# Side-chain changes in a minibinder for a putative dehydratase

An exposed strand poses a double chemical problem: a binder must meet its backbone hydrogen-bonding groups while accommodating the greasy and charged side chains around them. The site here, on a putative 3-hydroxylacyl-(acyl carrier protein) dehydratase from Chromatiaceae, combined such a strand with neighboring helix and loop residues. All structures and binding effects below were computed, and none was measured.

Target sequence: MNRLDDLYAKLPHAGGMCLLEEVLAWDEQSILCATSSHRSLTNPLRCHAGLSAVHGVEYAAQAAAVHGVLSSALDGGPVLLLGAVRDLELTVPRLDGLTAPLMIAARLEARLGANASYRFALTADGLPCASGRITLMRGNLEDNASG

Starting 94-residue minibinder: DDEEYEAELYDDDGDDDVVATVYLTLDENGNLVSLDIEFSYDAFTFLYFVLKIYPYRVKDDDGDDVVVVEVVLIDDDDDDDDVQVVVGRARRLR

Structure prediction before any mutation:
Amino acid sequence: MNRLDDLYAKLPHAGGMCLLEEVLAWDEQSILCATSSHRSLTNPLRCHAGLSAVHGVEYAAQAAAVHGVLSSALDGGPVLLLGAVRDLELTVPRLDGLTAPLMIAARLEARLGANASYRFALTADGLPCASGRITLMRGNLEDNASG
Amino acid sequence: DDEEYEAELYDDDGDDDVVATVYLTLDENGNLVSLDIEFSYDAFTFLYFVLKIYPYRVKDDDGDDVVVVEVVLIDDDDDDDDVQVVVGRARRLR
């Protein structure tokens, strides 16, 4: 398990949509990631107005997905759906103006069947940017193939 | 102070099924402050989704500001970055 490239190979993200750059720490319940991709002009989530802080949700979803791979919760094949976003709070309007690395913390709060709920927080230079809760769901490609 | 909105988002595959319900709050300057999204699991056909949300104001036919929510979805059925834009008009709740 050594590099995010190897972890992303088990996930559906490709190219510039691989937003995370480093896993700083993880355990069975939590993960901390870091990146500077929020400053990249080629970030695919940018629009003409910049990178809205709402996209912190995608950063959090990717951190949670990486945590799922690392903790072996996704060993059955990584078909991931973002099922819900709850309690998202934004304290900056955009991420692309933050000069410090973006830190993404995600903590597993509940598993219910194939679904996992995480609490997350994004910070830069110790200052809050975004926080909330997400639910990740695992789809089953075999169900689609039989129809 | 804050403006609360609800939007129902639809895909364009010929069904009128709601893909997601979004509740959002904008401050008086139009900045997004809070958001709840619930995706309809049964309405999806198994795509990984990249969440790219654009709450922005446009003028309607009467010249009034309307908040629109766009969510960009990436279809991972092939190697192309096939992008679907799912859109809904937000209606003010309060």

At each step a script changed the parent, meaning the best design up to that point. Every change was made in the binder.

Step 1. The binding prediction for I53->Y was a large loss. In the parent, I53 on the binder's fourth strand rested against target V54, whereas the variant could not be placed reliably. A bulky ring with a polar tip may have fitted poorly where a compact hydrocarbon had sat. The parent was kept.

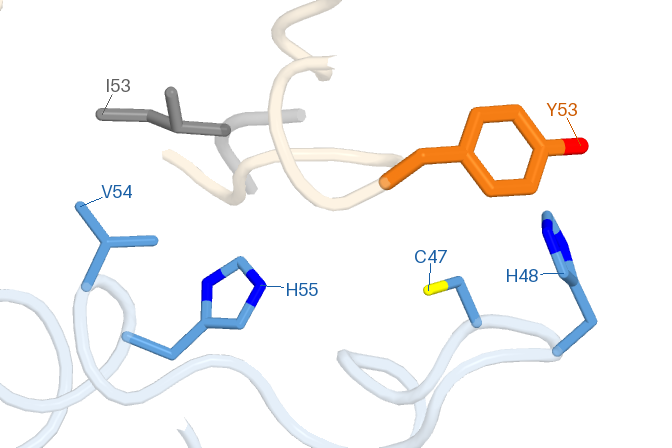
I53->Y laid onto the parent's pose, with the old side chain in gray, the new one in orange, and target C47, H48, V54 and H55 in blue. Dashes in these pictures mark polar contacts in a single prediction; the description keeps to bonds found in a majority of the models.

Step 2. D36->Q + E38->K was a large loss for predicted binding and was discarded. On the binder's third strand, D36 had touched target R86 and hydrogen-bonded to the backbone of target D87, despite their like charges, while E38 formed a salt bridge with R86. No dependable pose emerged for the variant. Putting lysine opposite arginine plausibly turned attraction into repulsion, although neither change was tested alone.

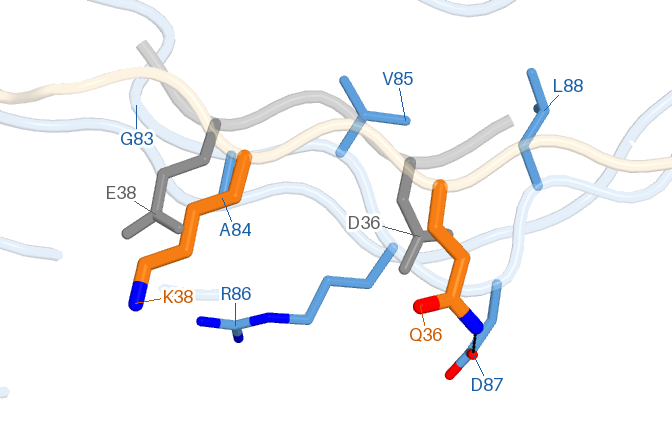
D36->Q + E38->K beside the target stretch from G83 to L88.

Step 3. Following L32->Y + L51->I, the target was expected to be bound far worse than by the parent, which stayed. Binder loop residue L32 had lain against target V54 and L90, and the backbone of binder L51 had hydrogen-bonded to target H55. Crowding by tyrosine or branching close to the backbone could have been responsible, but the variant's placement was too uncertain to tell.

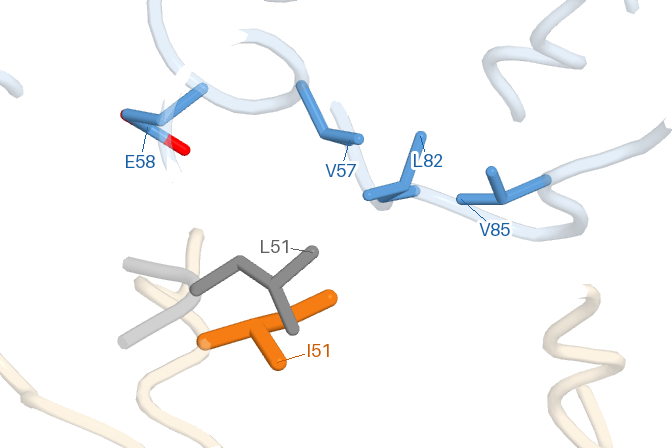
L51->I with target V57, E58, L82 and V85.

Step 4. Relative to the parent, T45->E strengthened the modelled association and was carried forward. Binder loop residue T45 had made a backbone hydrogen bond to target N144. E45 only grazed target N140, and binder K52 lost its contact with target L45. These contacts did not explain the gain.

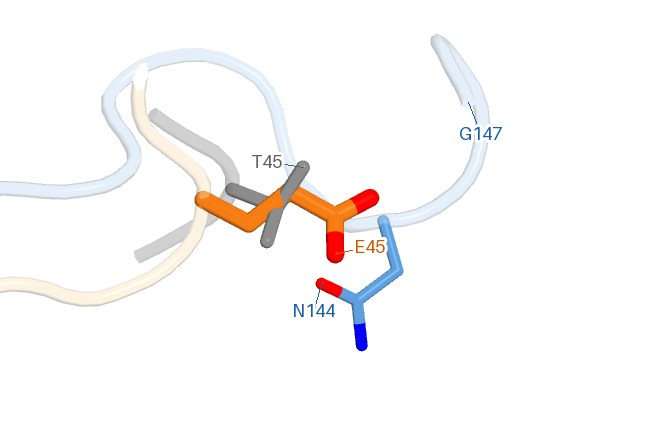
T45->E with target N144 and G147.

Step 5. The computed verdict on D76->A was essentially no change, so the parent remained. Binder loop residue D76 had brushed target P12 and A14, and alanine made no lasting contact. Binder L47 took over from Y48 against target P12, while binder K52 left target H55. The aspartate apparently contributed little.

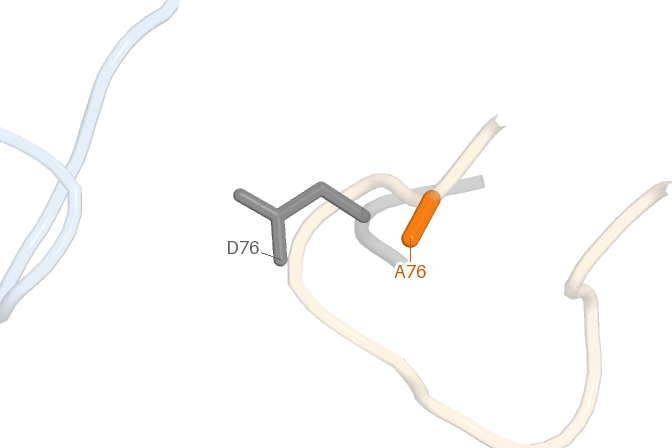
D76->A with the old binder laid onto the new pose and no target residue near enough to draw.

Step 6. F49->Y + V50->T was a predicted loss for binding and was dropped. On the parent's fourth strand, F49 had contacted target H13, M17 and E58, while V50 touched target L82 and made a backbone hydrogen bond to target E58. The variant had no trustworthy pose. Threonine resembles valine in shape, but its hydroxyl may have been unwelcome beside leucine; the paired changes left that unproven.

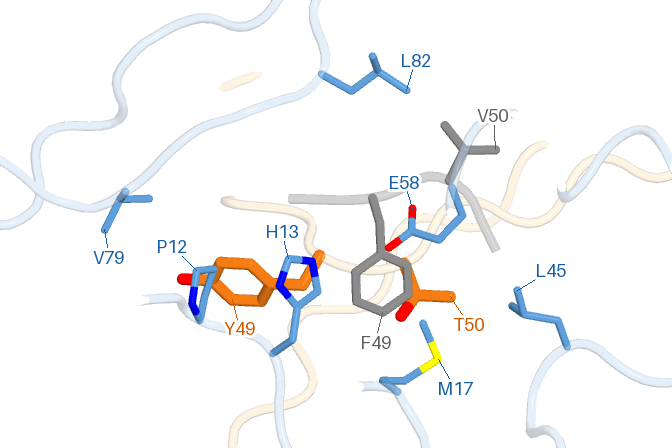
F49->Y + V50->T among target P12, H13, M17, E58 and L82.

Step 7. After Y48->F + I53->A, the target was predicted to be held far more weakly, and the parent stood. Binder Y48 had leaned on target P12 and V79, and binder I53 on target V54. The variant, which could not be positioned with confidence, lacked both a hydroxyl and most of the isoleucine side chain. Together with step 1, this suggested a size preference at position 53, though Y48->F could have shared the blame.

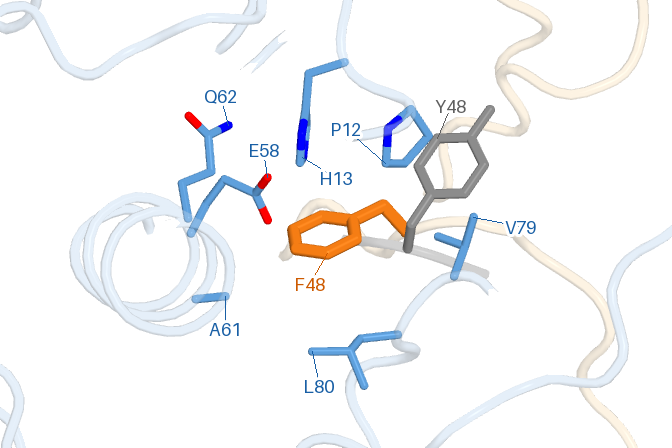
Y48->F with nearby target residues including P12, H13, E58 and V79.

Step 8. Compared with the parent, E45->R weakened the computed association and was not kept. Glutamate's faint touch on target N140 gave way to no persistent contact, and binder Y48 came off target P12. A preference for negative charge here would fit step 4 too, but no charged partner was evident.

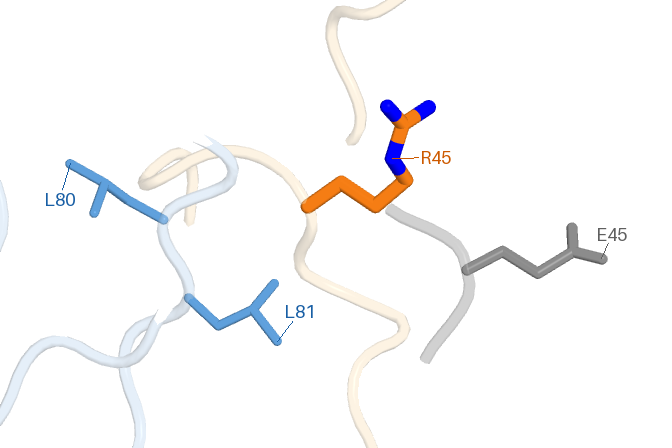
E45->R with the old binder laid onto the new pose, near target L80 and L81.

Step 9. The binding prediction for K52->W + D76->I was about level with the parent, which was retained. Tryptophan kept lysine's contact with target H55 and added target C47. Isoleucine settled against target H13, replacing glancing contacts with P12 and A14, and binder L51 reached target L82. Extra hydrophobic contact thus brought no evident benefit.

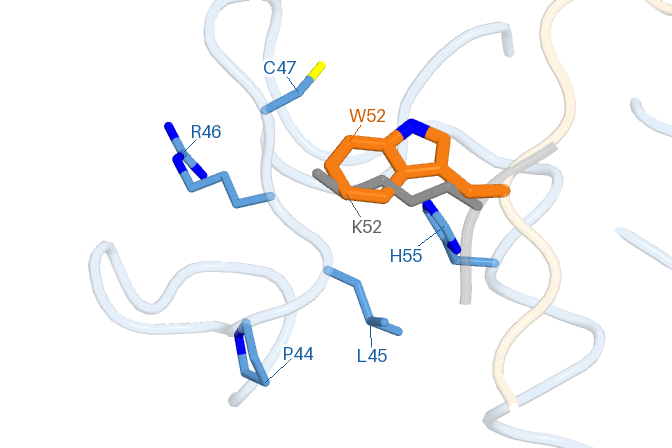
K52->W with target P44, L45, R46, C47 and H55.

Step 10. S34->V + L51->M was a large loss for modelled binding and was rejected. Binder S34, on the third strand, had scarcely reached target L88, while binder L51 lay against target L45 and made a backbone hydrogen bond to target H55. The variant yielded no reliable pose. As in step 3, replacing leucine may have disturbed the local fit, but a second change again clouded the cause.

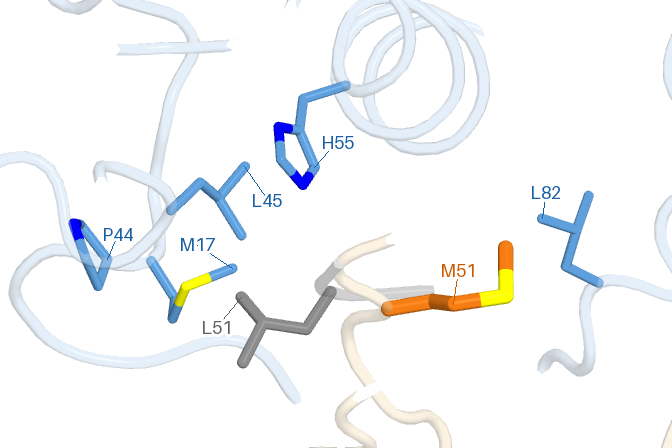
L51->M with target M17, P44, L45, H55 and L82.

Step 11. Following L32->V + D75->G, the target was expected to be bound better, and this variant became the parent. The smaller V32 kept target L90 but let go of target V54; position 75, on the binder's fifth strand, had no stable contact before or after. Binder Y41 gained a hydrogen bond to the backbone of target L82, binder I53 gained a backbone hydrogen bond to target H55, and binder F49 replaced Y48 against target P12. The interface may have settled more favorably, though neither change could be credited alone.

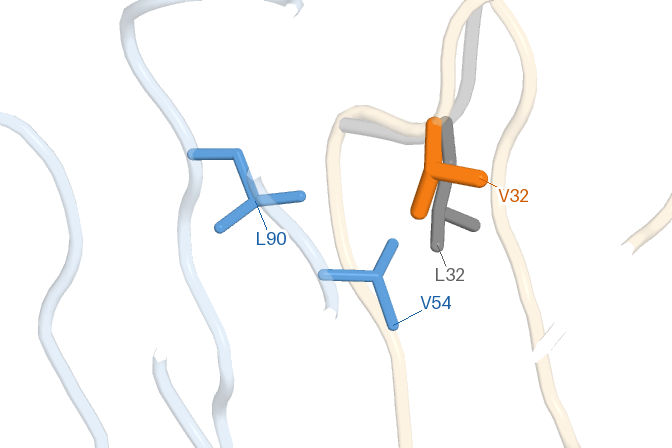
L32->V with target V54 and L90.

Step 12. Relative to the parent, D42->E + F49->Y strengthened the predicted association, and both changes were kept. Binder loop position 42 made no sustained contact in either form. The ring at 49 stayed on target P12 but exchanged target V79 and L81 for H13 and M17. Tyrosine may have suited that partly polar patch. This pointed toward V50->T as the trouble in step 6, although the parent and the accompanying change both differed.

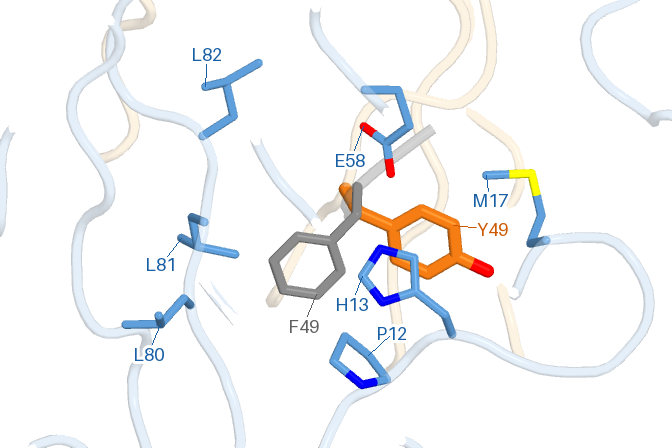
F49->Y with surrounding target residues including P12, H13, M17 and L81.

Step 13. The computed verdict on F39->L was a large loss, leaving the parent in place. Leucine preserved this third-strand position's backbone pairing and packing with target G83 but no longer reached target L82. Binder Y41 and L47 lost target L81 and V79, respectively, while binder F44 gained target G83 and M137 and binder K52 gained target H55. The aromatic ring may have helped support the adjoining binder loop.

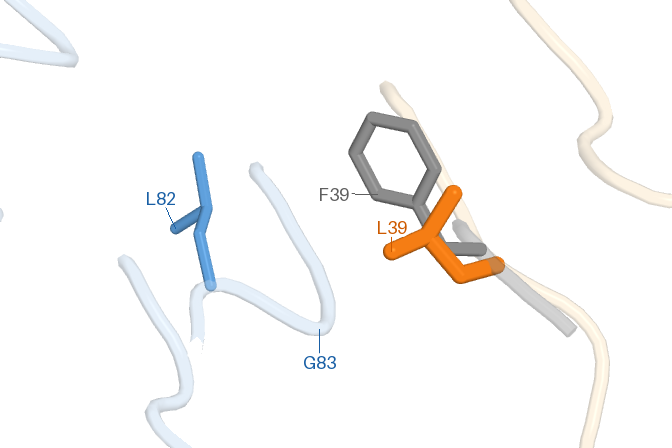
F39->L with target L82 and G83.

Step 14. I37->M was a gain for predicted binding and was carried forward. Like isoleucine, methionine lay against target V85 and paired with its backbone. Binder L35 now also reached V85, and binder F44 met target G83 and M137, so the flexible, unbranched side chain may have let its neighbors settle. Binder F39 lost target L82 and binder Y41 lost target L81, suggesting that those losses alone had not caused the result of step 13.

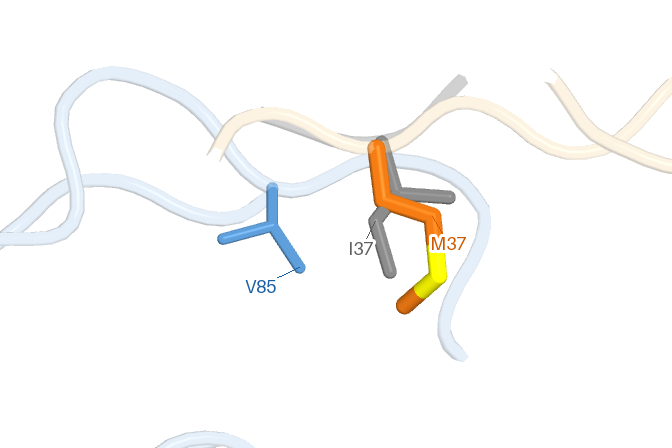
I37->M with target V85.

Step 15. With Y41->P, the target was expected to be bound about as well as by the parent, which was kept. This binder loop position no longer held a steady target contact, and proline made none either, which probably explained the tolerance.

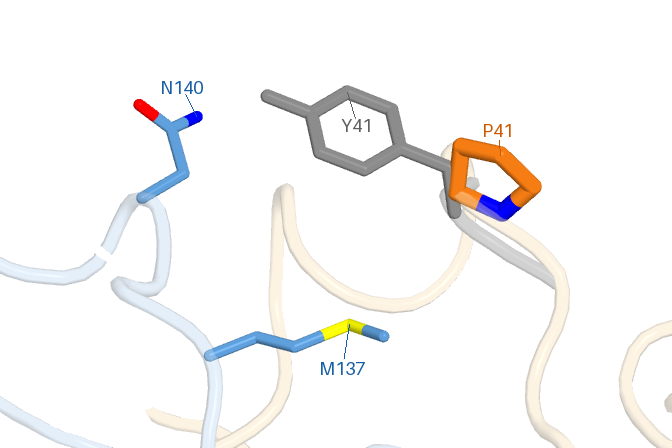
Y41->P with target M137 and N140.

Step 16. Relative to the parent, G14->D + Y41->P left the modelled association about the same and was not adopted. Neither binder loop position engaged the target consistently before or after. Given step 15, the added aspartate appeared to matter little.

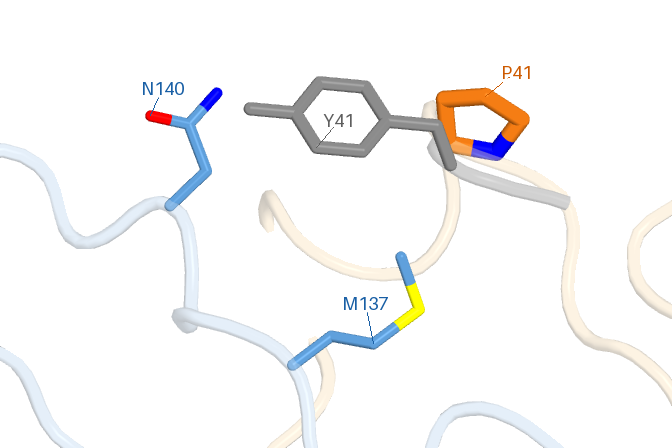
Y41->P in the paired variant, with target M137 and N140.

The best design came from step 14 and carried L32->V + I37->M + D42->E + T45->E + F49->Y + D75->G. It was predicted to bind far better than the start, with a confidently modelled interface.

Final sequence: DDEEYEAELYDDDGDDDVVATVYLTLDENGNVVSLDMEFSYEAFEFLYYVLKIYPYRVKDDDGDDVVVVEVVLIGDDDDDDDVQVVVGRARRLR

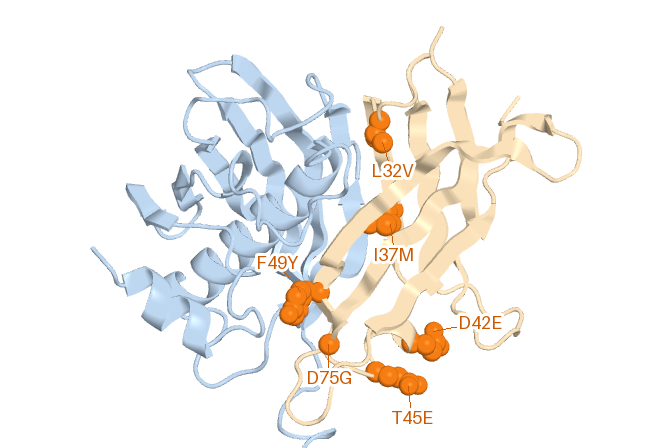
The final complex, with the target in pale blue, the binder in pale orange and side chains that differ from the start as orange spheres.

The predictions favored a binder strand whose positions 33, 35, 37 and 39 paired with the backbone of target L90, L88, V85 and G83. Along it, they preferred flexible methionine at 37 and aromatic phenylalanine at 39, and probably an acid at 38 facing target R86. On the fourth strand, the favored design placed Y49 against target P12, H13 and M17, L51 against target M17 and P44, and a medium-sized aliphatic residue, I53, against target V54. In the binder's loops, glutamate was preferred at 45, while valine at 32 was supported only as part of a pair.

The predictions argued against leucine at binder position 39, arginine at 45 and tyrosine at 53. Less certainly, because the changes came in pairs, they also disfavored a bulky ring at 32, a positive charge at 38, a polar side chain at 50, replacing L51 and trimming I53 to alanine.